# Nanobody variants against a bacterial acyl carrier protein

A serine at the start of a helix was the landmark of this site on the target, a bacterial acyl carrier protein. In this family, that conserved serine carries the phosphopantetheine arm that holds growing acyl chains.

Target sequence: MTDTTVGRVSEVVAHVLELDVRTLDADTRLFGALPELDSLAVLELIAALEDRFGFVFDPDDVSGDAFESIGTLAALVDSRL

Starting nanobody (VHH) sequence: QVQLQESGGGLVQAGGSLRLSCAASERTLFKGIVGWYRQAPGKEREFVATIHPLGITDYADSVKGRFTISRDNAKNTVYLQMNSLKPEDTAVYYCAAWAYRGGRFYEYWGQGTQVTVSS

All structures and outcomes here were computed, and none was tested experimentally. Numbering runs sequentially along each chain and follows no antibody scheme.

The serine, target S39, shared its helix with L40, V42, L43, E44, I46, A47 and E50. The binder's CDR2 covered S39 and an adjoining hydrophobic patch, CDR3 lay against the helix, and CDR1 reached target E50 and the loop from F57 to V62. A script chose the substitutions, building each candidate on the best design so far, called the parent.

## The serine and its surroundings

The first candidate carried H52D in CDR2, where histidine had rested against target S39 and hydrogen-bonded to it. The predicted verdict was a large gain, and this became the parent. Aspartate kept both interactions, while binder I33 added a contact with target L40. A compact carboxylate may have been a better partner for the serine hydroxyl.

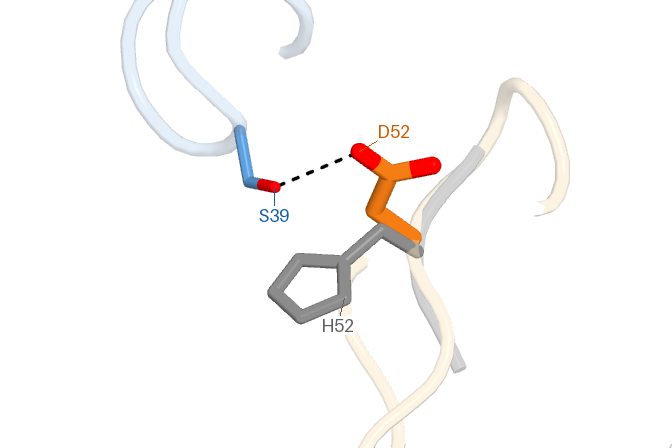
H52D beside target S39, with the old side chain in gray, the new one in orange and the target in blue. In every panel, a dashed line is a polar contact in that particular model; the text goes by what most predictions agree on, which may be fewer bonds.

L54I and Y100A came together. Binder L54 had nestled among target F31, V42, V62, S63 and F67, and Y100 in CDR3 had covered target L43, E44 and A47. With both, the binder was expected to bind far less avidly, and the parent stayed. No reliable pose emerged. Branching near the backbone at 54, loss of the ring at 100, or both could have spoiled the fit.

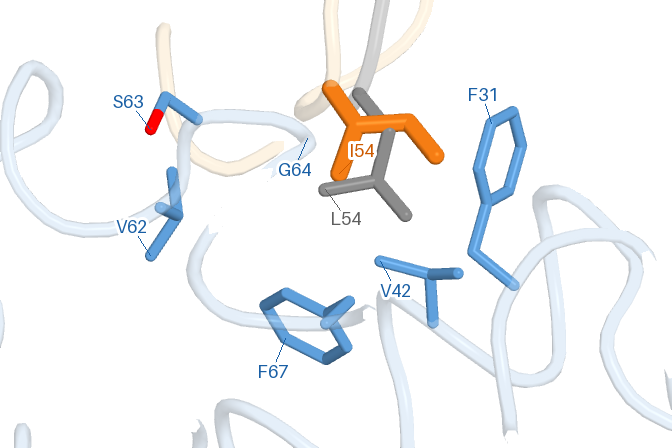
L54I among target F31, V42, V62, S63 and F67.

The next candidate combined K31S, D52N and A99V. Binder K31 in CDR1 had leaned on target I46 and formed a salt bridge with E50, D52 had bonded to target S39, and A99 had grazed target L43. In the prediction, the trio appeared to compromise binding severely and was dropped. Asparagine kept the hydrogen bond, but serine only brushed target L43 and I46. The missing salt bridge was one plausible cause.

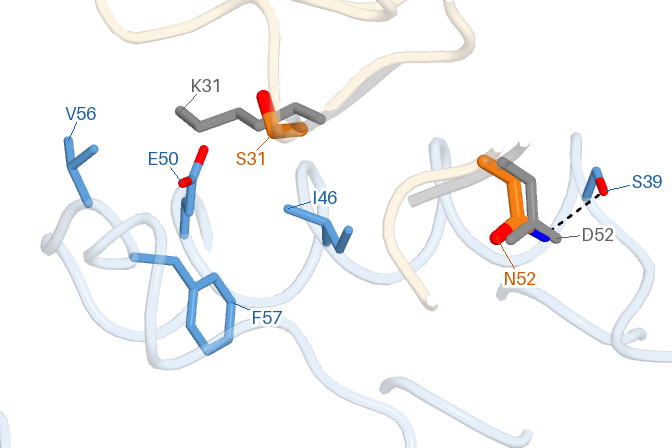
K31S and D52N with target S39, I46 and E50.

A99V was then tried singly, at the CDR3 position bordering target L43. Taken on its own, it was predicted to be binding-neutral and was not kept. Valine made equally little contact, which suggested that the preceding loss arose at positions 31 or 52.

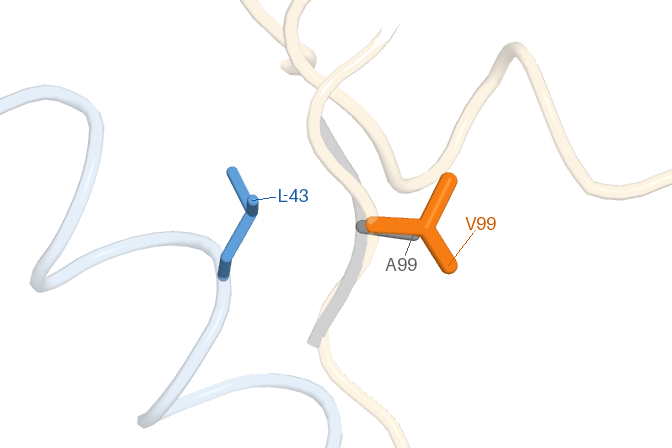
A99V beside target L43.

P53F, I56L and Y100A followed. Binder P53 had fitted against target V42, L43 and I46, I56 against target F31, and Y100 along the helix. Given these substitutions, modelled binding dropped steeply, and the parent stood. The binder could not be placed with confidence. Replacing a compact, rigid proline with phenylalanine might have distorted CDR2, though its effect was not isolated.

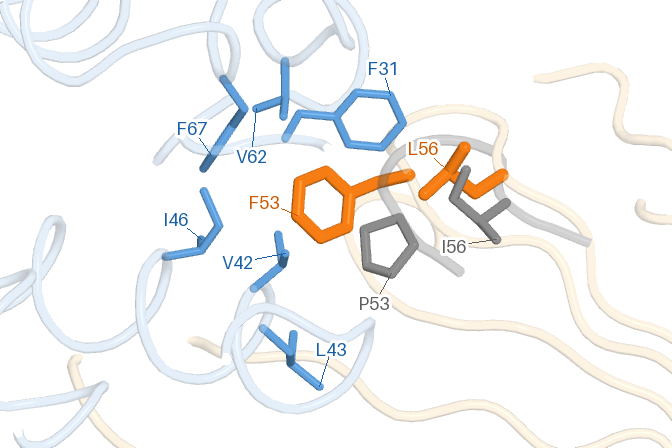
P53F and I56L with target F31, V42, L43 and I46.

L54V shortened the leucine in the hydrophobic patch, while Y100R replaced the ring over target L43, E44 and A47. The computed verdict was a large loss, and neither was kept. Valine reached only target F31 and arginine only target E44, and binder F30 lost most of its loop contacts. Thinner hydrophobic packing probably contributed.

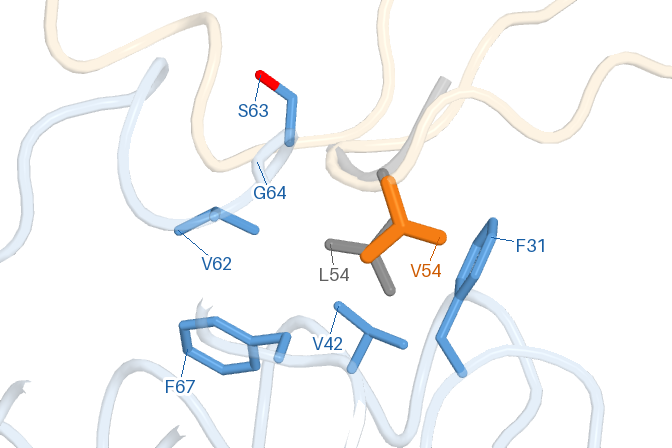
L54V among target F31, V42, V62, S63 and F67.

D52L and I56L changed the CDR2 partners of target S39 and F31, respectively. With this pair, the binder was predicted to hold the target far less tightly, so the parent remained. There was no trustworthy pose to inspect, but a leucine side chain at 52 could not have supplied the hydrogen bond to the serine.

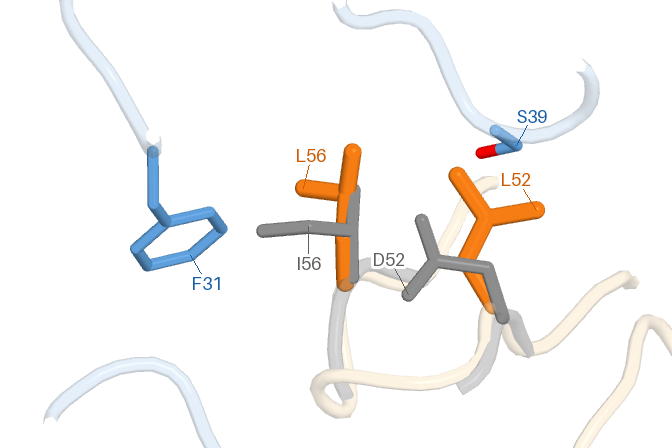
D52L and I56L laid onto the parent's pose, with target S39 and F31.

## The target's F57 loop and helix face

F30Y and W98I came next. Binder F30 in CDR1 had lain along target F57, D58, P59 and V62, while W98 in CDR3 had skimmed target L43. As modelled, the pair appeared to boost binding and became the parent. Tyrosine hydrogen-bonded to the backbone of target F57 and kept the other three contacts, while isoleucine lightly touched target L40 and L43. The added bond may have helped, but neither substitution was tested alone.

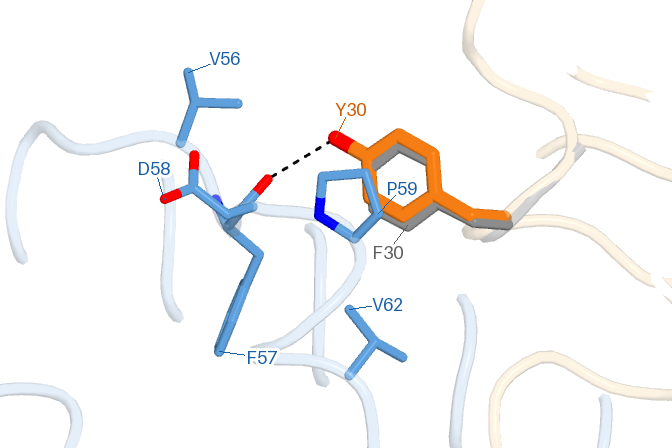
F30Y against target F57, D58, P59 and V62.

G32V enlarged a CDR1 residue at the margin of target L43, and F105R replaced a CDR3 ring that had covered target L40, L43 and E44. Taken together, they were predicted to disfavor binding strongly and were discarded. Valine stayed marginal, arginine scarcely reached target L40, and binder Y30 switched its hydrogen bond to target E50. Crowding in CDR1 or a charge beside the target's leucines could have been responsible.

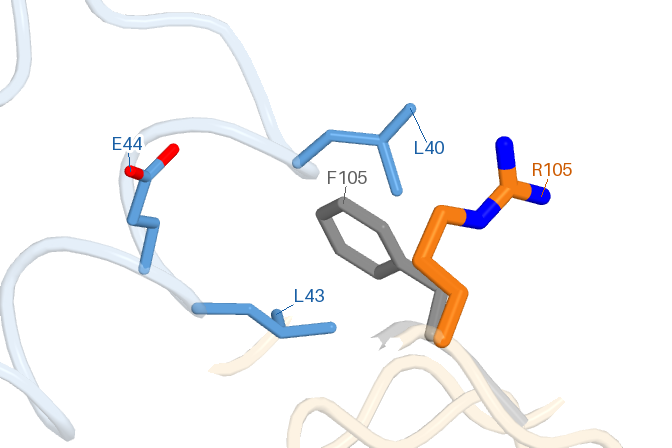
F105R beside target L40, L43 and E44.

K31Y exchanged the lysine that had met target I46 and E50 for an aromatic residue. Predicted binding fell sharply, leaving the parent in place. The new tyrosine touched target I46, F57, P59 and V62 and bonded to the F57 backbone, but the salt bridge vanished and binder Y30 lost most of its hold on that loop. The two tyrosines seemed to compete for one surface.

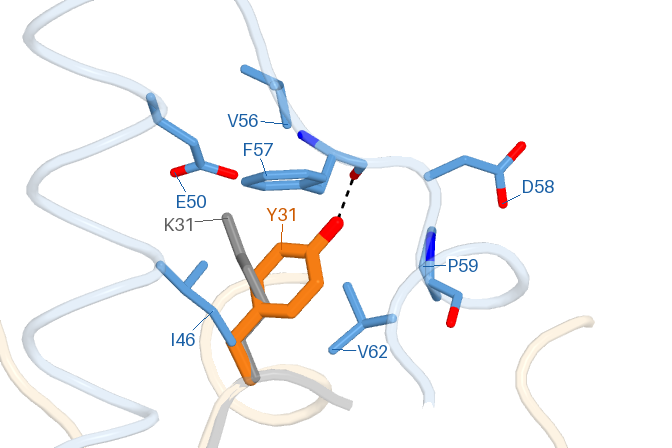
K31Y with target I46, E50, F57, P59 and V62.

Y30F, K31S and I98L altered the binder's hydrogen bond donor to target F57, its partner for target E50, and a residue skirting target L40 and L43. The modelled verdict was a heavy loss, and the set was dropped. Phenylalanine made no lasting contact, serine only grazed target L43, and leucine remained peripheral. CDR1 had apparently lost its anchorage.

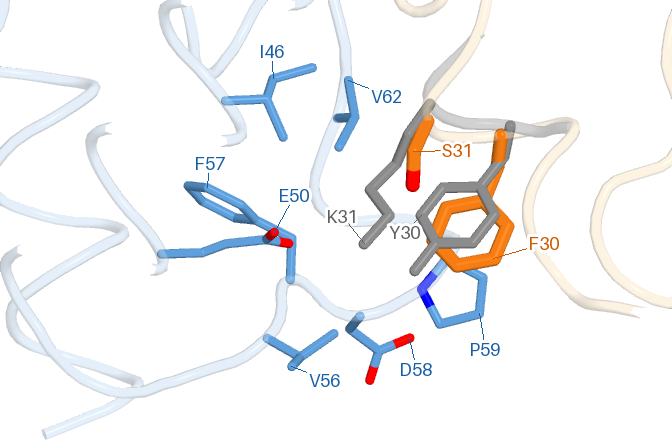
Y30F and K31S with target I46, E50, F57 and P59.

Another candidate joined Y30F to A99L and F105T. Binder Y30 had held the target loop, A99 had bordered target L43, and F105 had spanned target L40, L43 and E44. With these, the binder was expected to bind about as before, and the parent was retained. Phenylalanine still lined the loop, while leucine and threonine made only glancing contacts. Neither the hydroxyl at 30 nor the ring at 105 seemed essential in this combination.

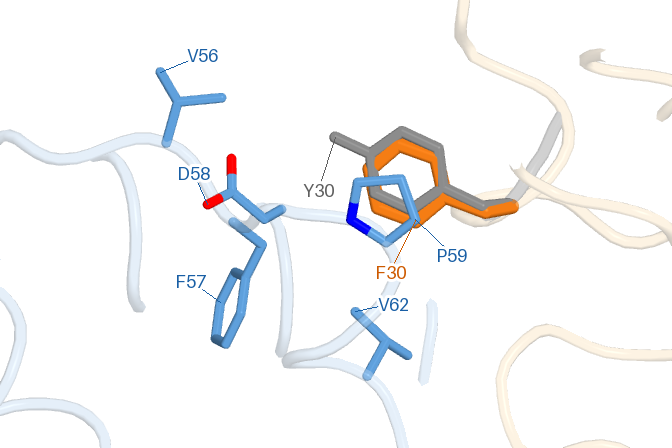
Y30F along target F57, D58, P59 and V62.

Y30F and F105T, at those same loop and helix contacts, were then combined with I98D, at the edge of target L40 and L43. By computation, this set appeared to weaken binding greatly and was rejected. It yielded no dependable pose. Comparison with the previous candidate pointed to aspartate, perhaps poorly tolerated near the leucines, although A99L was also absent.

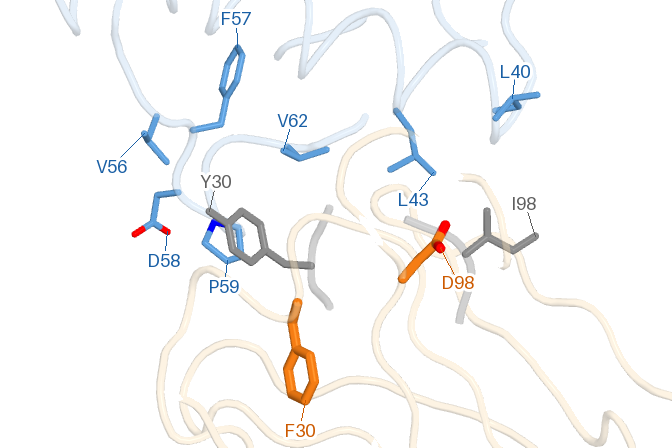
Y30F and I98D with target L40, L43, F57 and P59.

D52S and Y100N replaced the binder's partner for target S39 and its ring over target L43, E44 and A47. As a pair, they appeared to disfavor predicted binding and were not carried forward. Serine lost the hydrogen bond to target S39, and asparagine retained target L43 and A47 but not E44. Shorter reach at either position could have accounted for the decline.

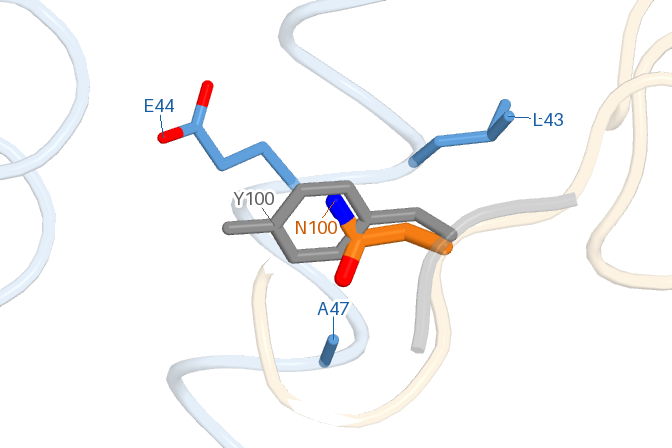
Y100N beside target L43, E44 and A47.

Y30I and K31I put isoleucines where CDR1 had engaged the target loop, I46 and E50. Given both, computed binding dropped a long way, and the parent held. Binder I30 found no stable contact, and I31 met only target P59. Binder R27 took over the bond to the target F57 backbone, apparently without making up for the lost ring and charge.

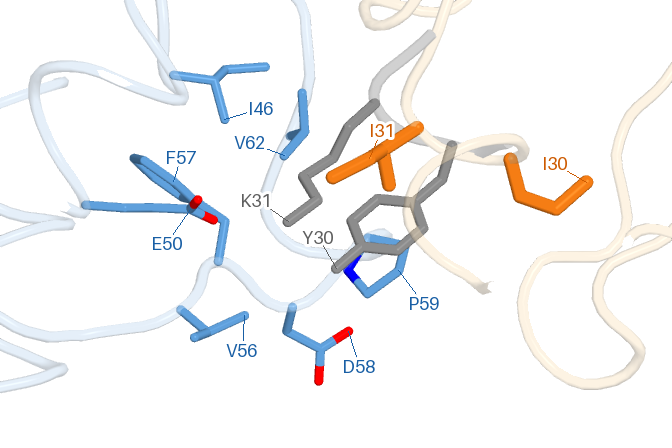
Y30I and K31I with target I46, E50, F57 and P59.

## The rim at target F31 and the helix glutamates

G32A, G55D and I56T arrived together. Binder G32 had brushed target L43, G55 had lacked a consistent partner, and I56 had rested on target F31. The predicted verdict was a gain, and all three entered the parent. Alanine remained marginal, aspartate found no partner, and threonine touched target F31 only lightly. The contacts did not explain the improvement, though replacing two glycines might have steadied the loops.

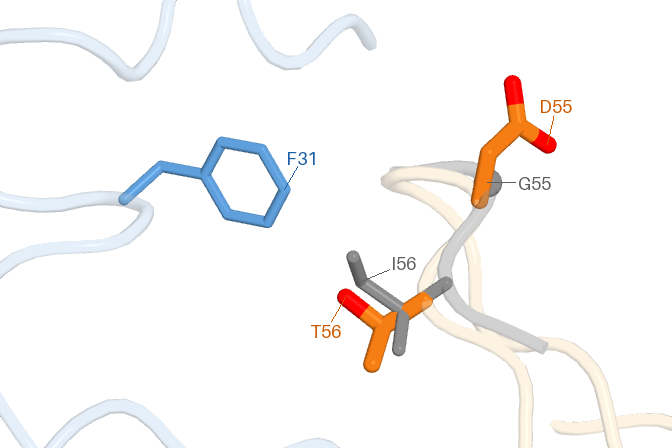
I56T and G55D with target F31.

Y30F and Y100R changed two binder tyrosines, one bonded to the target F57 backbone and the other lying over target L43, E44 and A47. With them, the binder was predicted to bind much as before, and the parent stayed. Phenylalanine preserved the loop packing, while arginine kept all three helix contacts and added a salt bridge to target E44. This tolerance made L54V the likelier cause of the earlier loss with Y100R, albeit in a different parent.

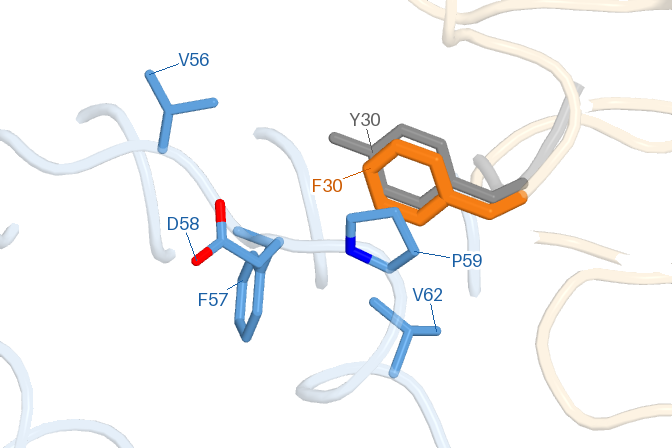
Y30F beside target F57, D58, P59 and V62.

K31N placed a shorter, neutral side chain where lysine had contacted target I46 and E50. On its own, it appeared to disfavor modelled binding and was set aside. Asparagine lay against target L43 and I46 without a salt bridge, and binder Y30 turned its hydrogen bond from target F57 to E50. Lysine probably both paired with the glutamate and helped position its neighbor.

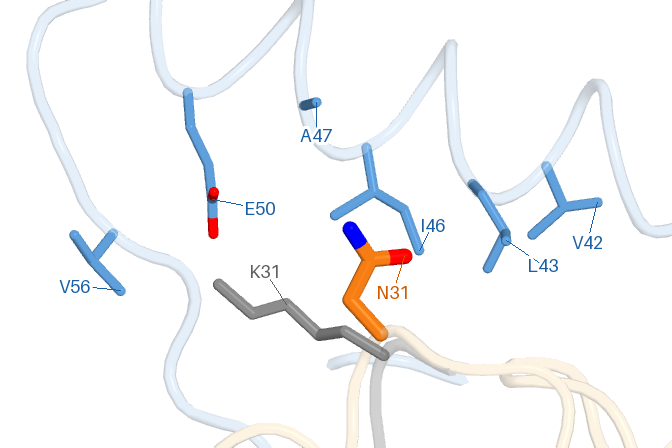
K31N with target L43, I46 and E50.

T56G removed a side chain that had skimmed target F31, and F105T removed the ring over target L40, L43 and E44. Given the pair, predicted binding dropped, and the parent was unchanged. Glycine had no persistent contact, threonine hardly reached target L40, and binder I33 lost that leucine too. Since F105T had been tolerated in another combination, a looser CDR2 may have contributed.

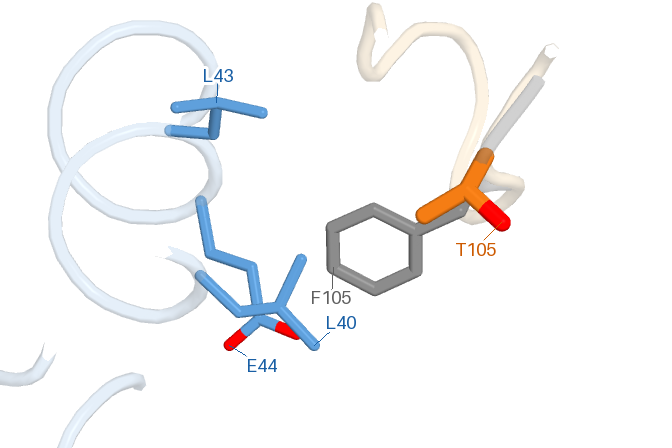
F105T beside target L40, L43 and E44.

## The whole interface

The best design overall carried F30Y, G32A, H52D, G55D, I56T and W98I. It ranked far above the start in predicted binding, and its interface was modelled with confidence.

Final sequence: QVQLQESGGGLVQAGGSLRLSCAASERTLYKAIVGWYRQAPGKEREFVATIDPLDTTDYADSVKGRFTISRDNAKNTVYLQMNSLKPEDTAVYYCAAIAYRGGRFYEYWGQGTQVTVSS

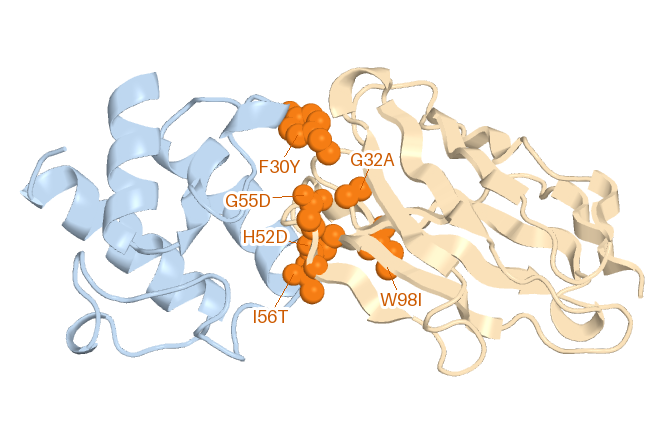
The final complex, with the target in pale blue, the binder in pale orange and side chains that differ from the start as orange spheres.

The predictions favored two polar anchors flanking a hydrophobic center. Aspartate at binder 52, facing target S39, and lysine at binder 31, facing target E50, had the clearest support, each backed by single substitutions. Binder I33 and P53 covered the helix, and L54 filled the patch around target F31, V42 and F67. The case for P53 and L54 rested on combined substitutions, and I33 was never varied.

Around that center, the predictions favored an aromatic ring at binder 30 against the target loop, with either tyrosine or phenylalanine serving, and a long side chain at binder 100, tyrosine or arginine, across target L43, E44 and A47. Binder F105 added helix contacts but was dispensable in one setting. The predictions argued against giving up binder K31, even for a residue that touched more of the target. They also disfavored combinations that put bulk at binder 53, a beta-branched residue at 54, a small residue at 100, or a charge at 98 or 105 beside the target's leucines.